# Side-chain variants of a nanobody against a Pseudomonas transcription regulator

The surface that the binder covers is largely helical, a patch of leucines and other nonpolar side chains interspersed with tyrosine, glutamine and arginine. It belongs to the anaerobic nitric oxide reductase transcription regulator of Pseudomonas, and the sequence used here may represent a single domain. The binder is a 123-residue nanobody (VHH).

Target sequence: MPSSTSDGVGSPQTNLGLREAVDAYQKQLIQSALERHQYRWADVARALGLDRANLNRLARRLGVK

Starting design: QLQLQESGPGLVKPSETLSLTCTVSGGSVSSELYAWGWIRQPPGKGLEWIGHILPKGFTLYNPSLENRVTISVDTSKNQFSLKLSSVTAADTAVYYCARESVFDLSENSFDYRGQGTLVTVSS

Predicted structure:
Amino acid sequence: MPSSTSDGVGSPQTNLGLREAVDAYQKQLIQSALERHQYRWADVARALGLDRANLNRLARRLGVK
Amino acid sequence: QLQLQESGPGLVKPSETLSLTCTVSGGSVSSELYAWGWIRQPPGKGLEWIGHILPKGFTLYNPSLENRVTISVDTSKNQFSLKLSSVTAADTAVYYCARESVFDLSENSFDYRGQGTLVTVSS
């Protein structure tokens, strides 16, 4: 992942407040998908295009589970 | 298959506004899972991120450009656009439109990018 040290090139995290906004949006997507899919995590993972393990870790980090 | 196509004038005069459009086919600019963005590569230099627009219109801009940049979406035409005001020769570059998953924004990856269009700023 060579882009982590350079400003501007393929790196959207030049602003920490924007990071928090992205996290809030991701949390909302997961919560909305949970409601749509009757809290079936496998269906949520498919709908969001994430594997189950990555969804689980993300959901825990974001405070959804 | 998702495809992104840049369009717009290849020549822009200094102090004017650079305006480009990206037409999306094989996917929707309204998708809640994707952000739509612009990057550029000045001659002989690396790629420079310009910005993204997220679903619901939330924008993320490179701080070095943010006072001159607007990114917007036209859902009726399935397009998104870039306006960069007050251009100078330093804004000469190949401009690319791009898509990125909202779950990958922090990892700075693009899953699709257009072929690029050269914009020259010159008198």
């Amino acid at each position: 992942m060579p882009s982590s040290t350079s400003d501007g090139v393929g790196s959207p995290q030049t602003n920490l407040g924007l990071r928090e906004a992205v996290d809030a949006y991701q949390k909302q997507l997961i919560q909305s998908a949970l409601e749509r899919h009757q809290y079936r995590w496998a269906d949520v993972a498919r709908a969001l295009g994430l594997d189950r393990a990555n969804l689980n870790r993300l959901a825990r980090r974001l405070g959804v589970k | 298959q998702l495809q992104l196509q840049e369009s717009g004038p290849g020549l822009v005069k200094p102090s004017e506004t650079l305006s480009l459009t990206c037409t999306v086919s094989g996917g929707s600019v309204s998708s809640e899972l994707y952000a739509w963005g612009w990057i550029r590569q000045p001659p002989g230099k690396g790629l420079e991120w310009i910005g993204h627009i997220l679903p619901k219109g939330f924008t993320l801009y490179n701080p070095s450009l943010e006072n001159r940049v607007t990114i917007s979406v036209d859902t009726s035409k399935n397009q998104f656009s870039l306006k960069l005001s007050s251009v100078t020769a330093a804004d000469t570059a190949v401009y690319y439109c791009a898509r990125e998953s909202v779950f990958d924004l922090s990892e700075n990856s693009f899953d699709y990018r257009g072929q690029g269009t050269l914009v020259t700023v010159s008198s």

Numbering is sequential along each chain and follows no antibody scheme. Every structure and every effect on binding is a computational judgment drawn from a predicted interface, and none is measured.

In the starting design, CDR1 lies against target Y25, L29, R36 and L48, while CDR2 covers target L18, A21 and Y25. In CDR3, V102 and F103 reach target Y25, Q26 and a cluster of leucines, L105 rests on target V22, and S106 hydrogen-bonds to target R19. Each step makes one mutation in the best design so far and is judged against that design.

## Step 1: F58→I

Binder F58, in CDR2, rests against target A21. F58→I is predicted to be favorable for binding and is carried forward. The isoleucine only grazes target Y25, but the binder shifts and its F103 gains contact with target I30. A smaller aliphatic side chain may let the rest of the interface settle more closely.

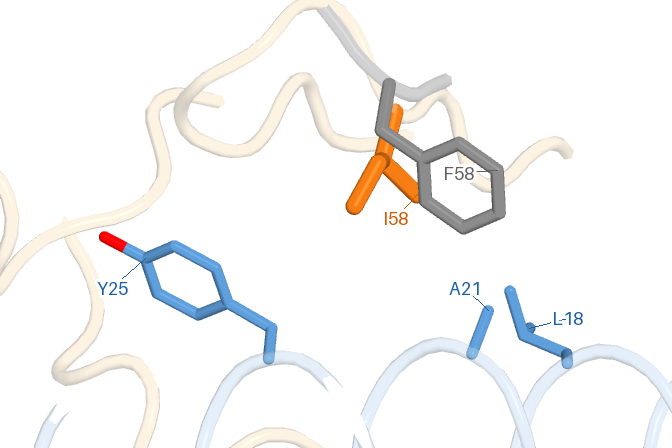
F58→I near target L18, A21 and Y25, with the old side chain gray, the new one orange and the target's residues blue. The close-ups each come from a single predicted structure, whose polar contacts are dashed; a bond that most other predictions lack is treated as absent in the text.

## Step 2: E32→Y

Binder E32, in CDR1, makes a backbone hydrogen bond to target Y25, lies against target L29 and forms a salt bridge with target R36. Compared with the best design so far, E32→Y produces looser predicted binding and is dropped. Tyrosine keeps the Y25 and L29 contacts but loses the salt bridge. That loss need not be the cause, since the bulky ring may itself fit poorly here.

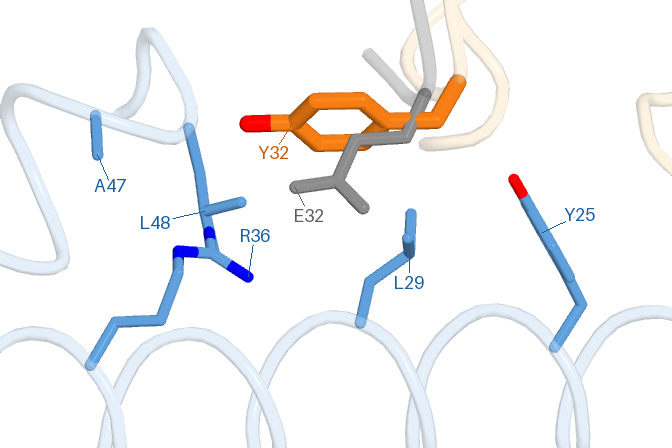
E32→Y with target Y25, L29, R36, A47 and L48.

## Step 3: K56→G

Binder K56, in CDR2, leans on target Y25. When K56→G is put into the binder, predicted affinity holds, and lysine stays. Glycine makes no lasting target contact, and the binder moves so that its W49 meets target L18 while its F103 leaves target I30. These changes may offset one another, or lysine may contribute little overall.

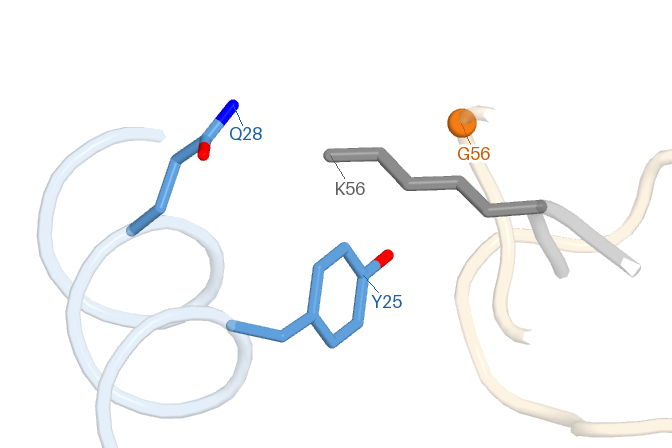
K56→G beside target Y25 and Q28.

## Step 4: F103→L

Binder F103, in CDR3, sits in a mostly hydrophobic pocket formed by target Q26, L29, I30, L48, L50 and L58. F103→L is computed to be unfavorable for binding and is not kept. Leucine reaches the same residues, so the difference probably lies in how well it fills the space, which may suit a larger, flat ring.

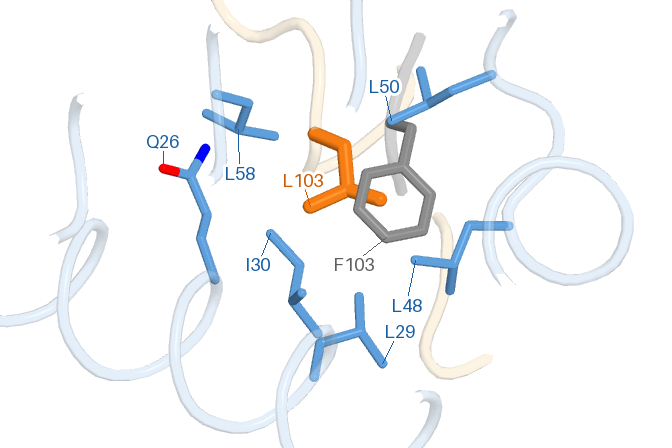
F103→L among target Q26, L29, I30, L48, L50 and L58.

## Step 5: L60→Y

Binder L60, in CDR2, makes a nonpolar contact with target L18. Relative to the best design so far, L60→Y produces far looser modelled binding and is discarded. The variant cannot be placed reliably on the target, leaving its contacts unknown. A long, hydroxyl-tipped ring may be too large or too polar for a spot where leucine meets leucine.

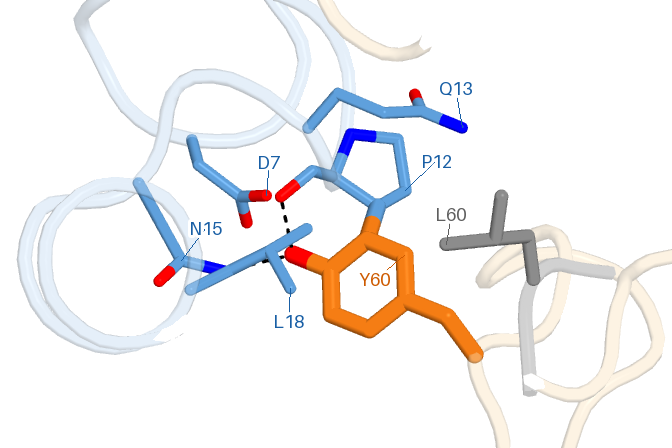
L60→Y with target D7, P12, Q13, N15 and L18.

## Step 6: I58→L

Binder I58, introduced in the first step, brushes target Y25. With I58→L in the binder, expected affinity is about the same, and isoleucine remains. The binder shifts, and leucine lightly touches target A21 instead. The position seems to accept a medium-sized aliphatic residue with either branching pattern.

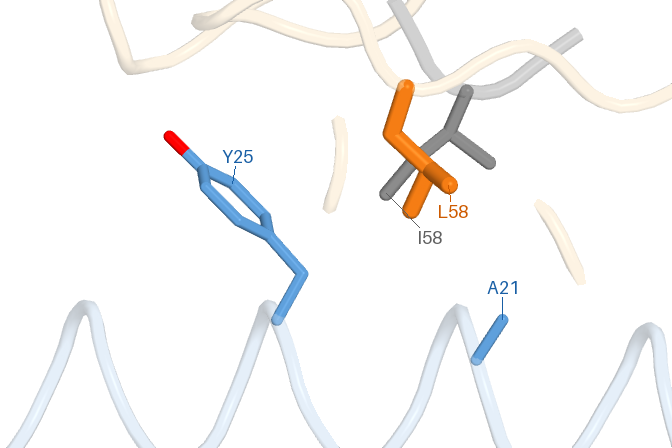
I58→L near target A21 and Y25.

## Step 7: V102→A

Binder V102, in CDR3, presses against target Y25 and makes a backbone hydrogen bond to target Q26. V102→A is predicted to be strongly unfavorable for binding, so valine is retained. No dependable bound structure emerges. Alanine could in principle make the same hydrogen bond, which suggests that valine's methyl groups matter, either by covering the tyrosine ring or by steadying the loop.

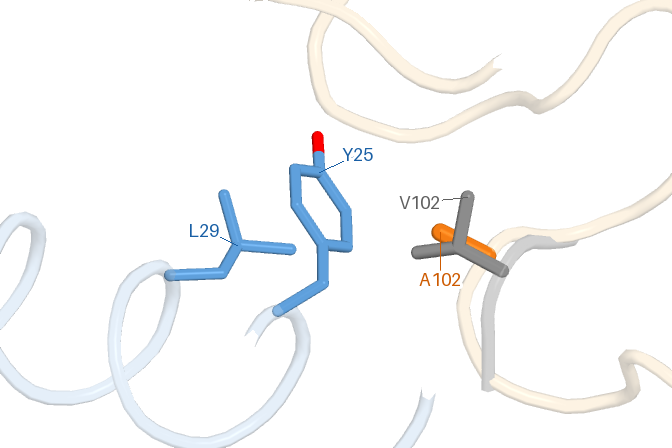
V102→A beside target Y25 and L29.

## Step 8: L33→I

Binder L33, in CDR1, lies against target L48. L33→I produces predicted binding equivalent to that of the best design so far and is not adopted. Isoleucine keeps the contact despite a shift in the binder's position. Nonpolar bulk appears to matter more here than exact shape.

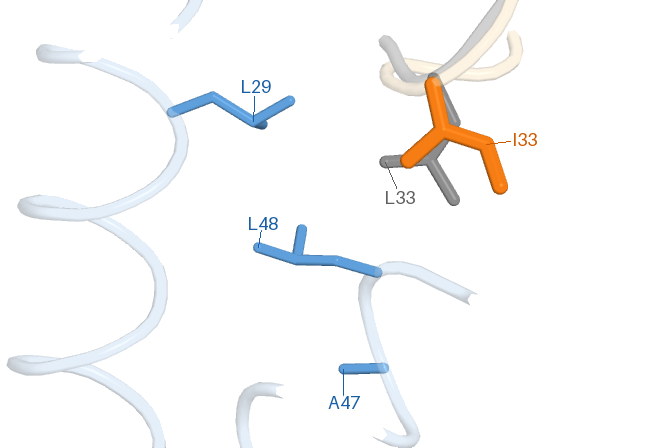
L33→I with target L29, A47 and L48.

## Step 9: F103→M

Methionine replaces binder F103, whose ring contacts target Q26, I30 and the surrounding leucines. When F103→M is introduced, computed affinity falls, and the mutation is set aside. The modelled arrangement is too uncertain to assign contacts. Methionine is hydrophobic but slender and flexible, and probably substitutes poorly for a broad, rigid ring.

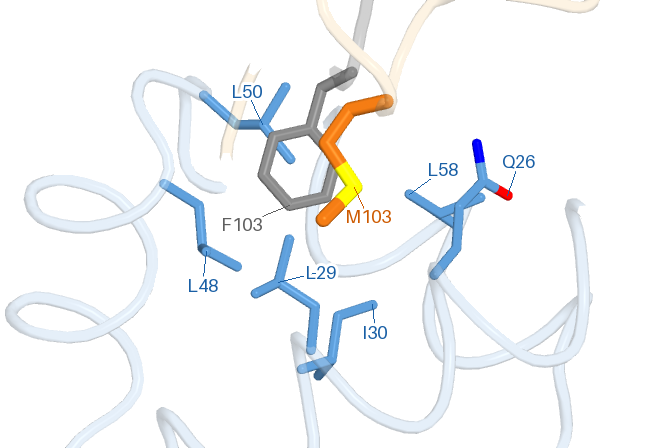
F103→M among target Q26, L29, I30, L48, L50 and L58.

## Step 10: L54→G

Binder L54, in CDR2, makes only glancing contact with target V22. L54→G is expected to be highly unfavorable for binding and is rejected. The variant has no well-defined placement, and so light an original contact does not explain so large a loss. Leucine may support the shape of CDR2, a role that glycine, lacking a side chain, could not fill.

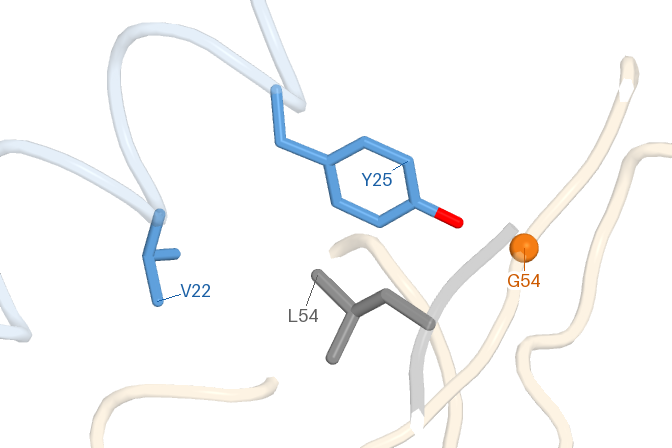
L54→G near target V22 and Y25.

## Step 11: F103→I

Isoleucine takes the place of binder F103 in the target's leucine-lined pocket. Against the best design so far, F103→I produces much looser predicted binding and is dropped. No trustworthy contacts can be read for it. Because its isomer leucine costs less, branching next to the backbone may add a steric penalty to the loss of the ring.

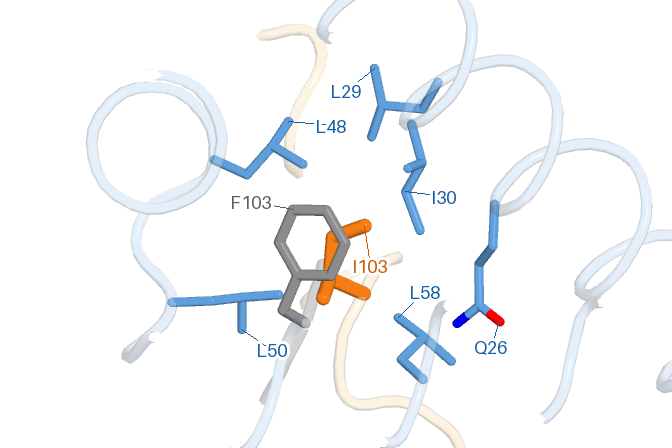
F103→I with target Q26, L29, I30, L48, L50 and L58.

## Step 12: E32→L

Leucine replaces binder E32, which contacts target Y25 and L29 and pairs with target R36. When E32→L enters the binder, modelled affinity holds, and glutamate stays. Only the backbone hydrogen bond to target Y25 survives. The salt bridge therefore seems dispensable, as exposed ion pairs often are, which points toward ring bulk as tyrosine's drawback in step 2.

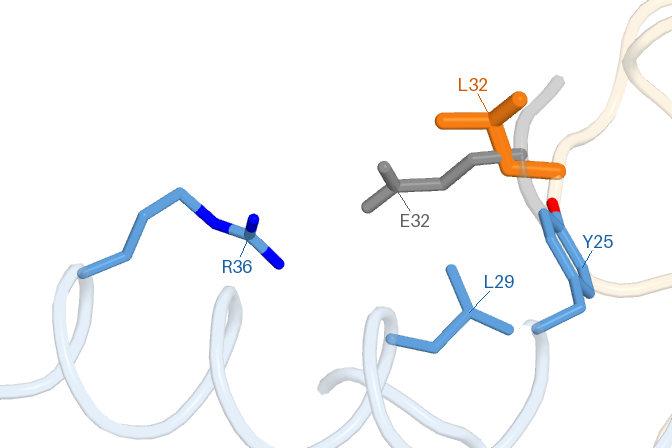
E32→L beside target Y25, L29 and R36.

## Step 13: E100→S

Binder E100 lies in CDR3 and has no persistent contact with the target. E100→S is predicted to be favorable for binding and joins F58→I in the best design so far. Serine has no persistent contact either, so the contacts do not explain the gain. A small, uncharged residue may help the loop present binder V102 and F103.

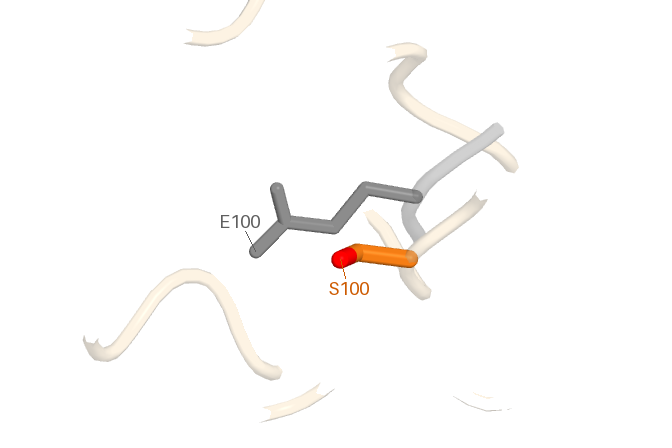
E100→S, with no target residue close enough to be drawn.

## Step 14: Y61→A

Binder Y61, in CDR2, does not consistently touch the target. Y61→A produces computed binding comparable to that of the best design so far and is not carried forward. Alanine also stays off the target, although the binder shifts and its I58 loses contact with target Y25. Neither the removed ring nor that contact appears essential.

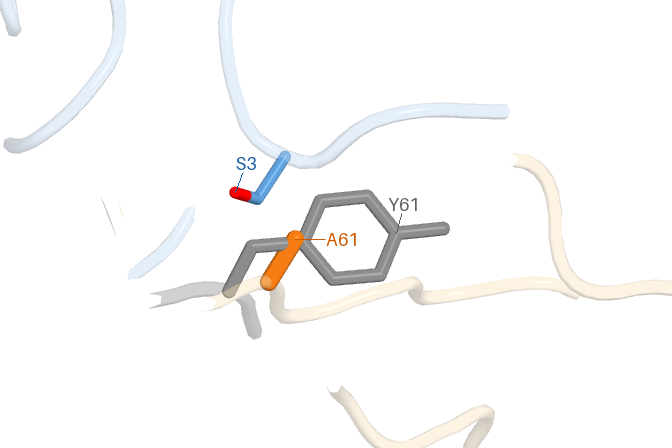
Y61→A with target S3.

## Step 15: L54→N

Asparagine, similar in size to leucine but polar, replaces binder L54 where it skims target V22. Once L54→N is in the binder, predicted affinity falls steeply, and leucine is kept. The complex cannot be modelled with confidence. Taken with the glycine variant, this suggests that the position needs nonpolar bulk, perhaps to hold CDR2 in shape.

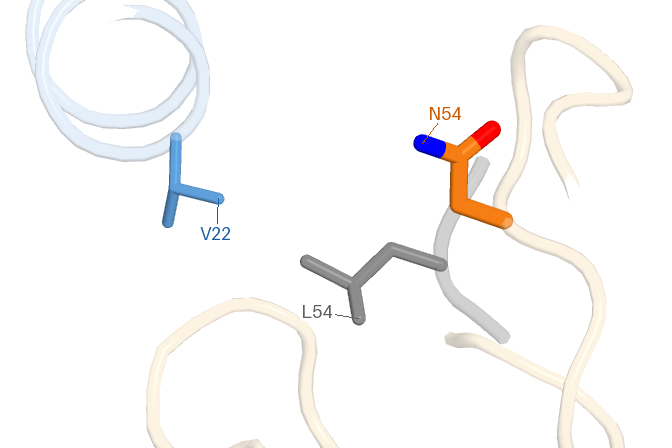
L54→N near target V22.

## Step 16: E32→V

In the best design so far, binder E32 retains its backbone hydrogen bond to target Y25 and its contact with target L29, but no longer pairs with target R36. E32→V is predicted to be neutral for binding and is not adopted. Valine preserves both interactions, consistent with a position that works mainly through its backbone.

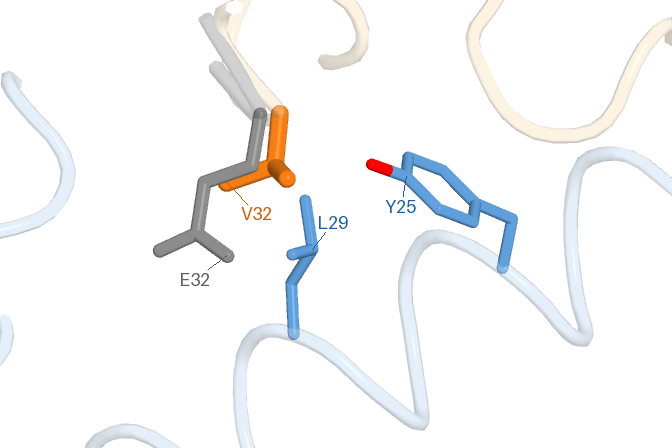
E32→V beside target Y25 and L29.

## Step 17: S101→T

Binder S101, in CDR3, forms no stable target contact. Set against the best design so far, S101→T produces equivalent expected binding, so serine remains. Threonine likewise does not engage the target, and its extra methyl group is presumably accommodated without disturbing the loop.

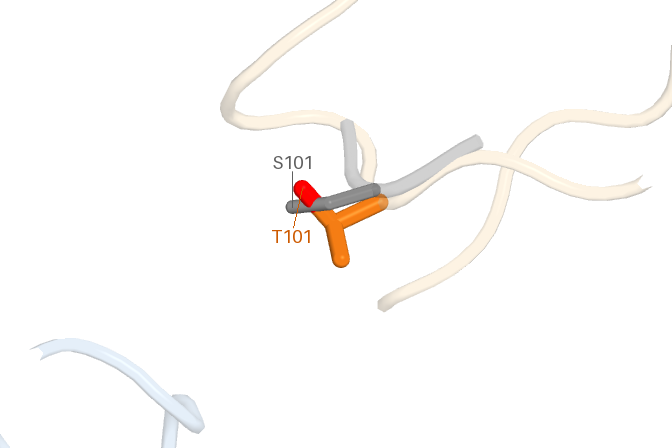
S101→T, with no target residue near enough to show.

## Step 18: F103→T

Threonine replaces binder F103, the residue nested among target Q26, L29, I30, L48, L50 and L58. When F103→T is put into the binder, computed affinity falls sharply, and the mutation is discarded. No reliable binding geometry is found. Threonine is small, polar and branched next to the backbone, all likely disadvantages in this hydrophobic pocket.

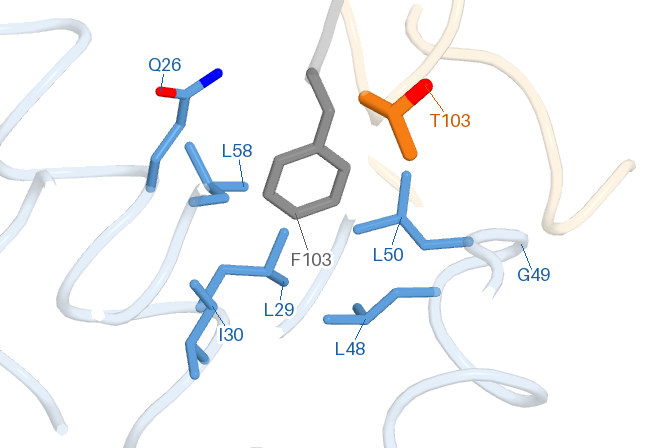
F103→T among target Q26, L29, I30, L48, G49, L50 and L58.

## Step 19: K56→I

Isoleucine replaces binder K56, which still lies against target Y25. K56→I is predicted to be favorable for binding and is kept. Isoleucine maintains that contact, while the binder shifts and its I58 moves off the tyrosine. Since glycine here is neutral, the gain probably reflects a better nonpolar fit against the ring more than the mere removal of a charge.

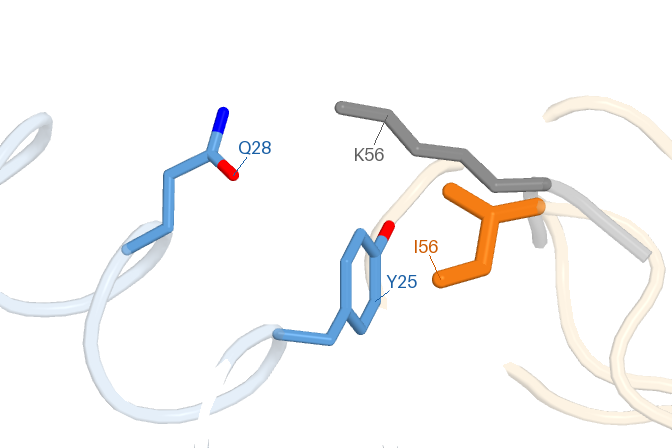
K56→I beside target Y25 and Q28.

## The design with F58→I, E100→S and K56→I

The best design overall carries F58→I, E100→S and K56→I. Its predicted binding is far better than that of the starting design, although confidence in the modelled interface is only moderate.

Final design: QLQLQESGPGLVKPSETLSLTCTVSGGSVSSELYAWGWIRQPPGKGLEWIGHILPIGITLYNPSLENRVTISVDTSKNQFSLKLSSVTAADTAVYYCARSSVFDLSENSFDYRGQGTLVTVSS

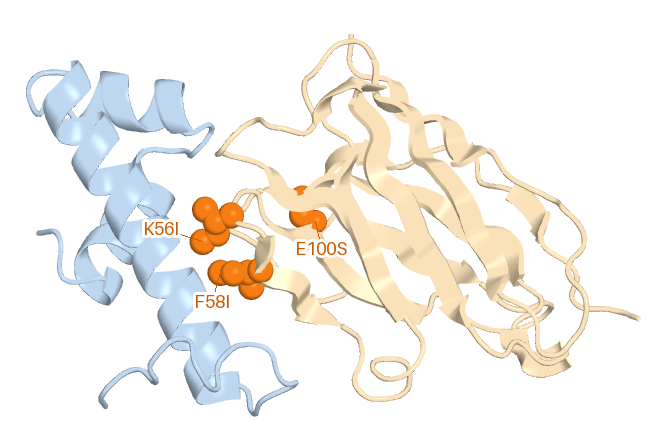
The whole final complex, with the target pale blue, the binder pale orange and the side chains that differ from the start as orange spheres.

## What the target wants from a binder

The predictions favor a largely hydrophobic interface anchored by CDR3. Phenylalanine is the best residue tried at binder position 103, where it occupies the pocket of target Q26, L29, I30, L48, L50 and L58. Next to it, binder V102 covers target Y25 and makes a backbone hydrogen bond to target Q26. Serine is preferred to glutamate at binder position 100, apparently for indirect reasons.

In CDR2, the predictions favor medium-sized aliphatic side chains along the target helix: binder L54 on target V22, binder I56 alongside P55 on target Y25, binder I58 on target A21 and V22, and binder L60 on target L18. CDR1 is more permissive. Binder position 33 accepts leucine or isoleucine against target L48, and position 32 accepts glutamate, leucine or valine while keeping its backbone hydrogen bond to target Y25.

The changes predicted to cost most are isoleucine or threonine at binder position 103, alanine at 102, glycine or asparagine at 54, and tyrosine at 60. Leucine or methionine at 103, tyrosine at 32 and phenylalanine at 58 are also disfavored, though less severely. Among the contacting positions tested, the predictions favor an aromatic ring only in the target's leucine-lined pocket, with compact nonpolar side chains over the neighboring helical surface.